Reshaping a minibinder against bacterial leucine–tRNA ligase

A phenylalanine lies among leucines and methionines on a largely helical surface of bacterial leucine–tRNA ligase, forming a greasy patch bordered by glutamates. A 68-residue minibinder lays a helix across this target site, with two strands alongside. All structures here, and all judgments that binding rises, falls or holds, are computed rather than measured.

Target sequence: MKRLIHQSIKKVGEDIEKMRFNTAVSQLMILVNEMEKEEEIPVDDFKILVLLLSPFAPHMAEELWQMLGNKKTITYEPWPKYDESLLKEEEIELVVQVNGKVRDKIKVLADITEDEAKSKALESEKIQKWLDGRAPKKVIYIKGKLVSVVV

Starting binder: MKYRLRRILRYIKFLLKFLAEALAAYSDNDEFFIDTKFRRIDDGRLEVILEVKDKNGKVLAKARLEIN

Folding the sequences together gives this model.
Amino acid sequence: MKRLIHQSIKKVGEDIEKMRFNTAVSQLMILVNEMEKEEEIPVDDFKILVLLLSPFAPHMAEELWQMLGNKKTITYEPWPKYDESLLKEEEIELVVQVNGKVRDKIKVLADITEDEAKSKALESEKIQKWLDGRAPKKVIYIKGKLVSVVV
Amino acid sequence: MKYRLRRILRYIKFLLKFLAEALAAYSDNDEFFIDTKFRRIDDGRLEVILEVKDKNGKVLAKARLEIN
């Protein structure tokens, strides 16, 4: 959640500045959906959401700001600052094997899905070279560690 | 306060869905404006009125939601 909030601060701010309102709204939807999944919603996180929402719904944002106990109008609030170190998605290195031998290593997001990991492993030029036009018989993904291609 | 925030998130989600649909329908190089009003009505209920307007002020789409 903390990383998503900082990513949203940057992305929504940049999208508004460049008049990309559709992508700003899409990012806000992502943030709200993930907040809704939390068991508890910290008030400070919710205040940030209200600040990011304010250019799109200034009257609603003002009402919510006051409900949260703030005495001054939301229009006095600066755009939230973000920590650049929190913008970076965590990457991991996956080993790619062909018939049990390491043939490539790829960098992927730590939360990559099984289907995406297999697809990225097979897209590797090094792996395609080792396959030499052969179709895989089996592709095995071990989360956070490796993709094994059997030919 | 946390149960109130979760209800409010649902209403924000409704607003964002309306905005996304309006942006998809009316973003063909023409400027449009989104006018939102949010006011308290009887017994702490909240009314949200959402309008999409063209540059001439013509209302292209409208939605209303009451929040309990």
């Amino acid at each position: 959640m903390k990383r998503l909030i900082h990513q949203s601060i940057k992305k929504v701010g940049e999208d508004i500045e460049k008049m990309r309102f559709n992508t700003a709204v899409s990012q806000l939807m992502i943030l709200v959906n993930e907040m809704e999944k939390e068991e508890e919603i910290p008030v400070d996180d919710f205040k940030i959401l209200v600040l990011l929402l304010s250019p799109f719904a200034p009257h609603m944002a003002e009402e919510l700001w006051q409900m949260l106990g703030n005495k001054k109008t939301i229009t006095y609030e600066p755009w939230p600052k973000y920590d650049e170190s929190l913008l970076k998605e965590e990457e991991i290195e996956l080993v790619v094997q062909v018939n049990g031998k390491v043939r490539d290593k790829i960098k992927v997001l730590a939360d990559i899905t099984e289907d995406e990991a297999k697809s990225k492993a097979l897209e590797s030029e090094k792996i395609q070279k080792w396959l030499d036009g052969r179709a895989p018989k089996k592709v095995i993904y071990i989360k956070g560690k490796l993709v094994s291609v059997v030919v | 306060m946390k149960y109130r925030l979760r209800r409010i998130l649902r209403y924000i989600k409704f607003l964002l869905k309306f905005l996304a649909e309006a942006l998809a329908a009316y973003s063909d190089n023409d400027e449009f404006f989104i006018d939102t009003k949010f006011r308290r009505i009887d017994d702490g209920r909240l009314e949200v009125i959402l309008e999409v307007k063209d540059k001439n002020g013509k209302v292209l789409a409208k939605a209303r939601l009451e929040i309990n």

Each mutant is made by editing the best binder so far, called the baseline.

Mutant 1. The model says L5M+L9F+L19K+T36I greatly weakens the interface. In the baseline, binder Leu5 and Leu9 rest on target Ile41 and Phe46, Leu19 on target Val25, and Thr36 on target Ala57. The mutant cannot be placed reliably, so crowding at position 9 and a misplaced charge at 19 are only possible causes.

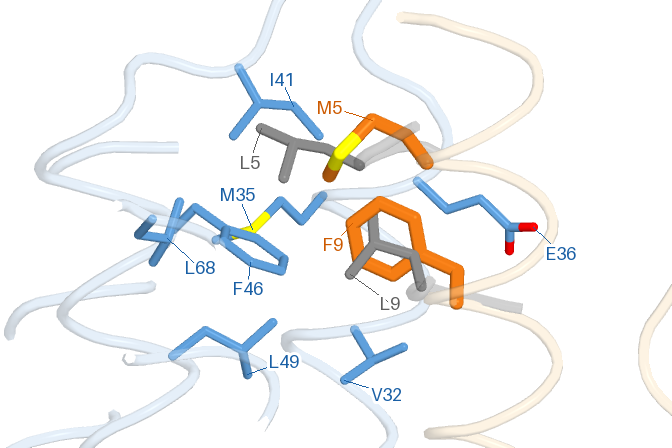
L9F and L5M near target Met35, Ile41 and Phe46, with old side chains gray, new ones orange and target residues blue. Throughout, dashed lines are the polar contacts of just the one model drawn; the text goes by what most predictions agree on, which may be fewer bonds.

Mutant 2. When L9R+R10V+L16V+F38L is modelled, the complex is severely destabilized and has no dependable arrangement. Binder Leu9 normally lies against target Met35, Ile41 and Phe46, which would offer little compensation for burying an arginine. Shrinking binder Leu16 and Phe38 may cost further packing, whereas Arg10 only grazes the target.

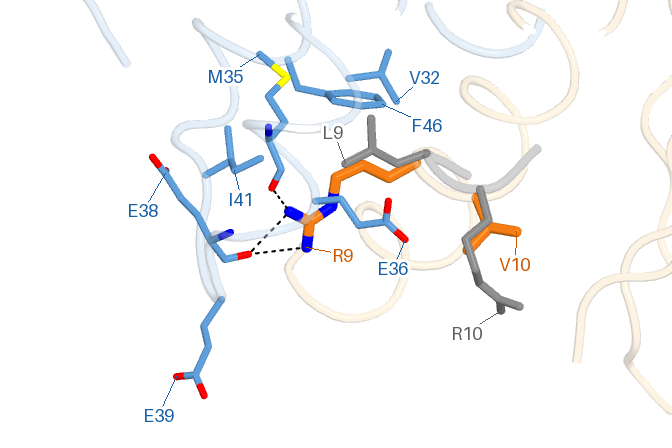
L9R and R10V near target Met35, Glu36 and Phe46.

Mutant 3. When you put L16V+A20P into the binder, predicted affinity falls. Binder Leu16 spans target Val25, Leu28, Met29 and Val32, while Ala20 just brushes the first of these. Valine has less reach and proline interrupts helical hydrogen bonding, so either could be responsible, but the new contacts are uncertain.

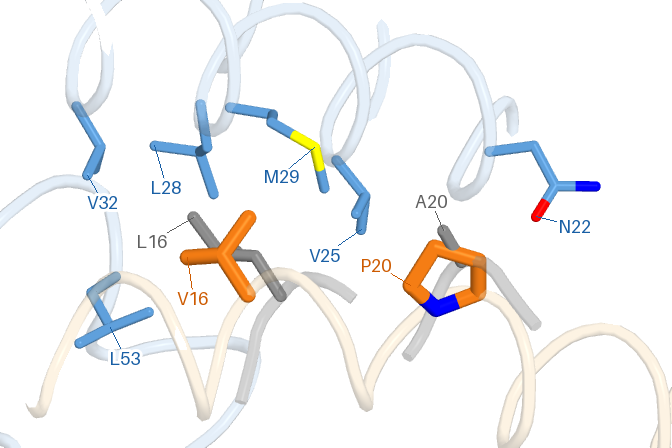
L16V and A20P beside target Val25, Leu28 and Met29.

Mutant 4. The I12E+L16I variant shows much poorer predicted binding, with no trustworthy placement. Binder Ile12 ordinarily meets target Phe46 and Leu53, where a glutamate would probably shed water without finding a polar partner. The branching of isoleucine at binder position 16 may also fit less well.

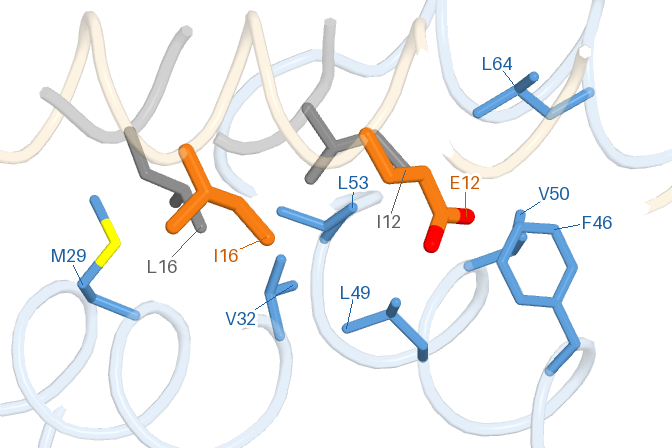
I12E and L16I among target Val32, Phe46 and Leu53.

Mutant 5. Introducing L23F+R40Y keeps predicted affinity about the same, and the baseline stands. Binder Phe23 retains the leucine's contacts with target Phe21 and Val25, trading target Asn22 for Phe56. Binder Tyr40 gives up the arginine's salt bridge to target Glu63. Either both changes matter little or they offset each other.

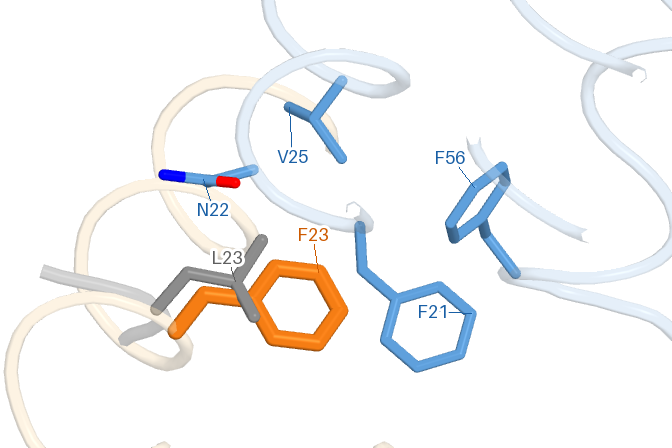
L23F beside target Phe21, Val25 and Phe56.

Mutant 6. In the R6F+K37L variant, computed binding is about as strong as in the baseline, and neither edit is kept. Binder Arg6 hydrogen-bonds to the backbone of target Glu36, Glu38 and Glu39. Phenylalanine instead leans on that stretch and on target Ile41, perhaps replacing polar bonds with comparable packing. Binder position 37 has no lasting contact either way.

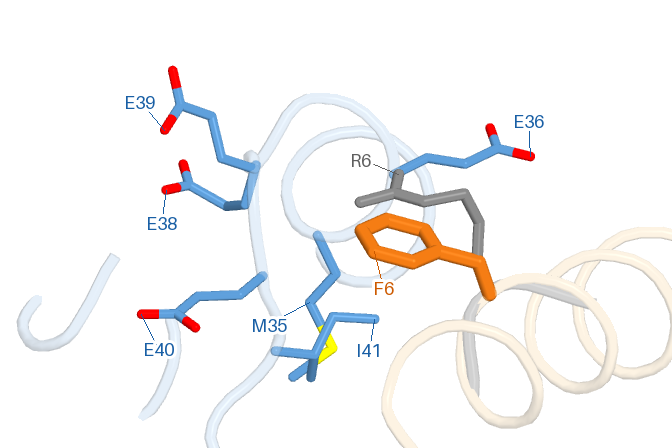
R6F beside target Glu36, Glu39, Glu40 and Ile41.

Mutant 7. The model says I8F+L23Y strengthens the interface, and both edits enter the baseline. Binder Phe8 keeps the isoleucine's contacts with target Phe46 and Leu64 and adds Met67, plausibly covering this nonpolar surface more fully. Binder Tyr23 stays on target Phe21 and Val25 but leaves Asn22, and binder Leu5 gains target Val43. The two edits' contributions cannot be separated.

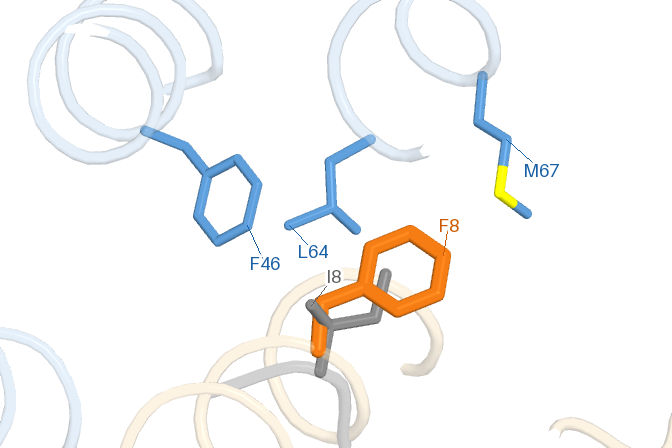
I8F among target Phe46, Leu64 and Met67.

Mutant 8. When R6K+L15Y is modelled, the complex is destabilized. Lacking arginine's broad fan of donors, binder Lys6 keeps a backbone hydrogen bond only to target Glu38. Binder Tyr15 bonds to the backbone of target Phe56 but loses the leucine's contact with target Leu53. Either loss may outweigh what is gained.

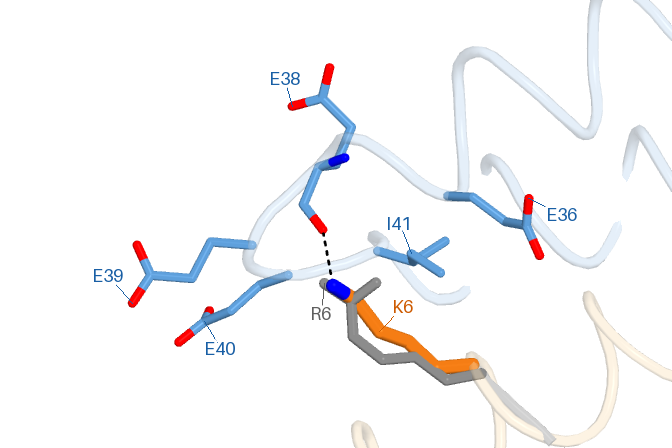
R6K beside target Glu36, Glu38 and Glu39.

Mutant 9. When you put I12V+L16F into the binder, affinity is predicted to fall. Shortening binder Ile12 keeps target Leu49 and Leu53 within reach but forfeits Phe46 and Leu64. Binder Phe16 adds target Val32 and Leu53, yet binder Leu15 loses its own contact with the latter. Extra bulk at one position apparently fails to replace bulk removed a turn away.

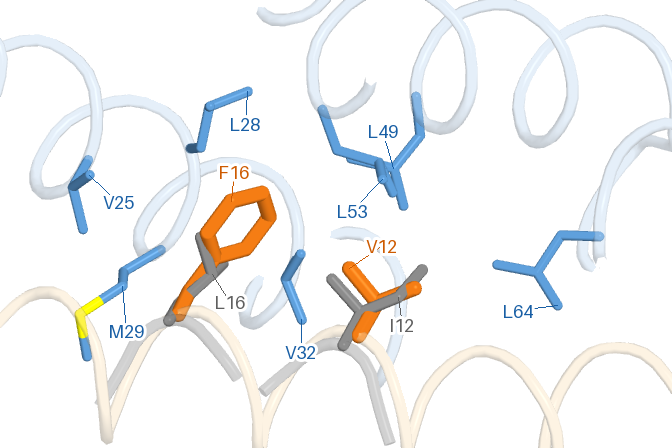
L16F and I12V among target Val32, Leu49, Leu53 and Leu64.

Mutant 10. The L16P+D28G+T36S+V48L variant shows far poorer computed binding, and its position on the target is unresolved. Proline is a likely culprit, since it removes binder Leu16 from target Val25, Leu28 and Met29 and may kink the helix. The other edits cannot be judged individually.

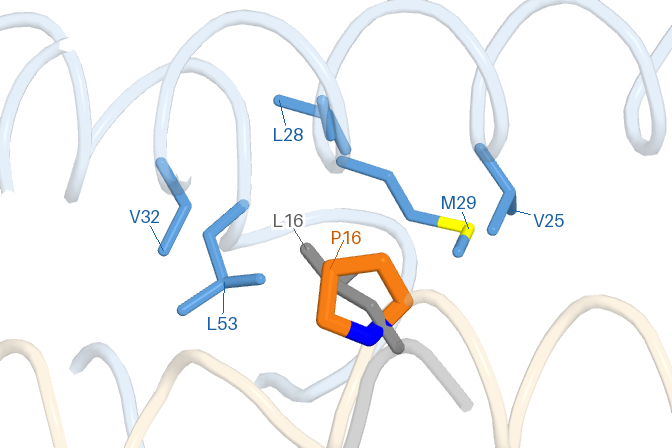
L16P opposite target Val25, Leu28 and Met29.

Mutant 11. Introducing K13F+F38Y lowers predicted affinity. Binder Lys13 lays its carbon chain on target Met29 and Val32, while its amine hydrogen-bonds to target Asn33 and pairs with Glu36. Phenylalanine preserves the packing but can make neither polar bond. Binder Tyr38 also loses the original ring's contact with target Met60, so both edits may contribute.

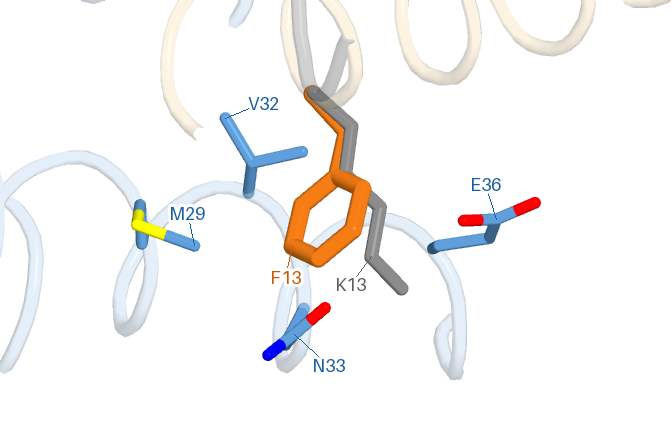
K13F beside target Met29, Val32, Asn33 and Glu36.

Mutant 12. In the K2N+V48L variant, predicted binding is stronger than in the baseline, and both edits are carried forward. Binder Lys2 by now only skims target Glu40, whereas asparagine rests against it and hydrogen-bonds to the backbone of target Glu39 and Ile41. A short amide may suit this loop, although the edits are not tested apart. Binder Leu48 keeps the valine's contact with target Met60, and binder Phe38 gains target Met67.

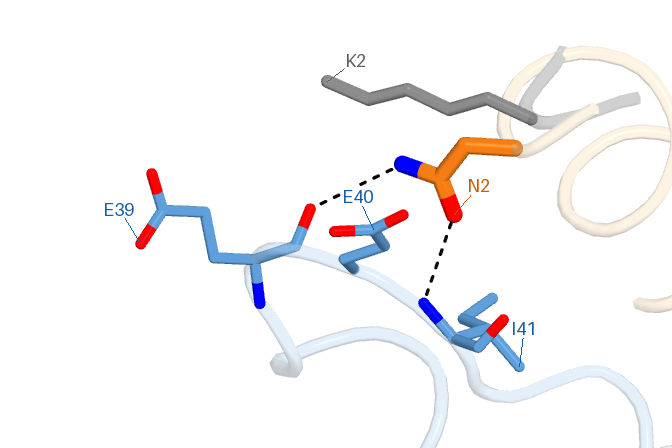
K2N beside target Glu39, Glu40 and Ile41.

Mutant 13. The model says R4I+K37R+F38Q+L46M weakens the interface sharply. Target Met67 loses a backbone hydrogen bond from binder Arg4 and packing from binder Phe38 and Leu46. Binder Gln38 touches only target Glu63, abandoning His59, Met60 and Leu64 too, while binder Arg37 finds no stable partner. Uncovering this largely nonpolar patch probably explains much of the loss.

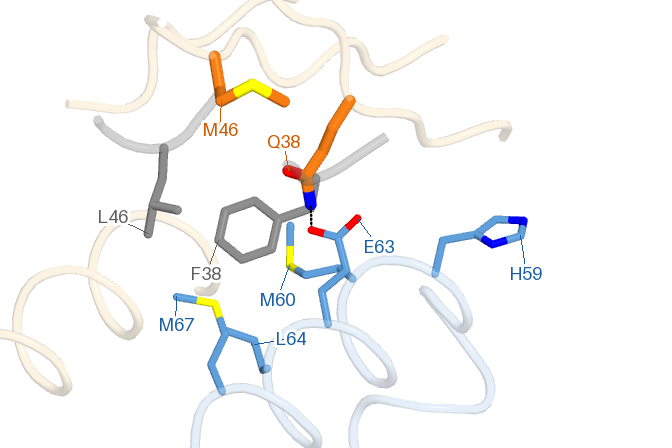
F38Q and L46M near target Met60, Glu63, Leu64 and Met67.

Mutant 14. When L15F+K37Y is modelled, the complex is strongly destabilized. Binder Phe15 retains target Leu53, Ala57 and Met60 and adds Phe56. Binder Tyr37 loses the lysine's faint contact with target His59, and binder Leu16 slips off target Val25. These modest shifts do not explain so large a drop.

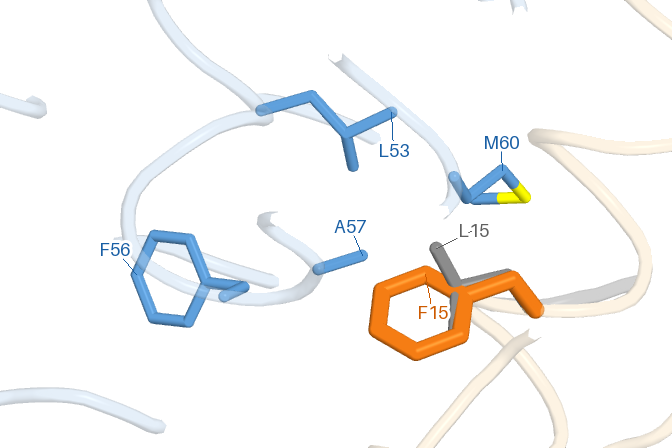
L15F among target Leu53, Phe56, Ala57 and Met60.

Mutant 15. When you put N2I+F8G+L16M+F38Q into the binder, expected affinity falls steeply. Binder Ile2 cannot make the asparagine's hydrogen bonds, and Gly8 leaves target Phe46 and Leu64 almost untouched. Binder Met16 trades target Val25 and Val32 for Leu53, while binder Gln38 exchanges aromatic packing for a hydrogen bond to target Glu63. The damage probably accumulates across the interface.

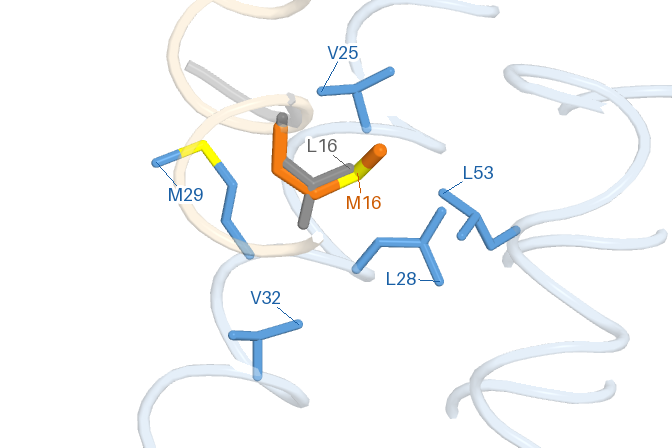
L16M among target Val25, Leu28, Met29 and Leu53.

Mutant 16. The M1S+L15F+L19Y+E66V variant shows better predicted binding and becomes the baseline. Binder Phe15 again adds target Phe56, and binder Tyr19 keeps the leucine's contacts with target Val25 and Phe56, possibly forming a favorable aromatic cluster. Binder Thr36 gains a hydrogen bond to the backbone of target Met60, though binder Tyr23 leaves target Phe21 and Val25, and binder Asn2 loses its bond to target Glu39. Binder positions 1 and 66 make no steady contact. Since L15F also appears in mutant 14, the outcome seems to depend on its companion edits.

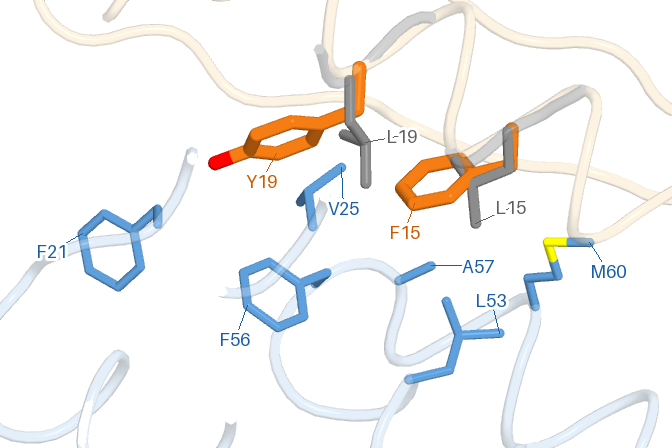
L15F and L19Y near target Val25, Leu53 and Phe56.

Mutant 16 is the best design overall, predicted to bind far better than the start. It carries M1S+K2N+I8F+L15F+L19Y+L23Y+V48L+E66V.

Final binder: SNYRLRRFLRYIKFFLKFYAEAYAAYSDNDEFFIDTKFRRIDDGRLELILEVKDKNGKVLAKARLVIN

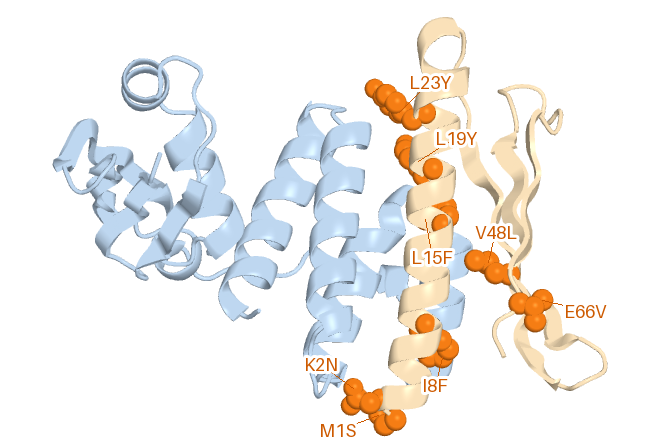
The final complex, with the target pale blue, the binder pale orange and side chains that differ from the start as orange spheres.

The predictions favor a binder helix with a continuous nonpolar face. Binder Leu5, Phe8, Leu9 and Ile12 surround target Phe46, while binder Leu16 covers target Val25, Leu28 and Met29; every mutant replacing that leucine fares worse, though always with other edits present. Rings at binder positions 15 and 19 are accepted together beside target Phe56, but a ring at 15 guarantees no gain. On the strands, binder Phe38, Leu46 and Leu48 supply hydrophobic cover for the patch around target Met60 and Met67.

At the rim, the predictions favor polar side chains with definite partners: binder Asn2 and Arg6 for the backbone in and beside the target's acidic loop, Arg4 for the backbone of target Met67, and Lys13 for target Asn33 and Glu36. They disfavor designs that put charge into the nonpolar face, insert proline into the helix, shrink core side chains or make binder position 38 more polar.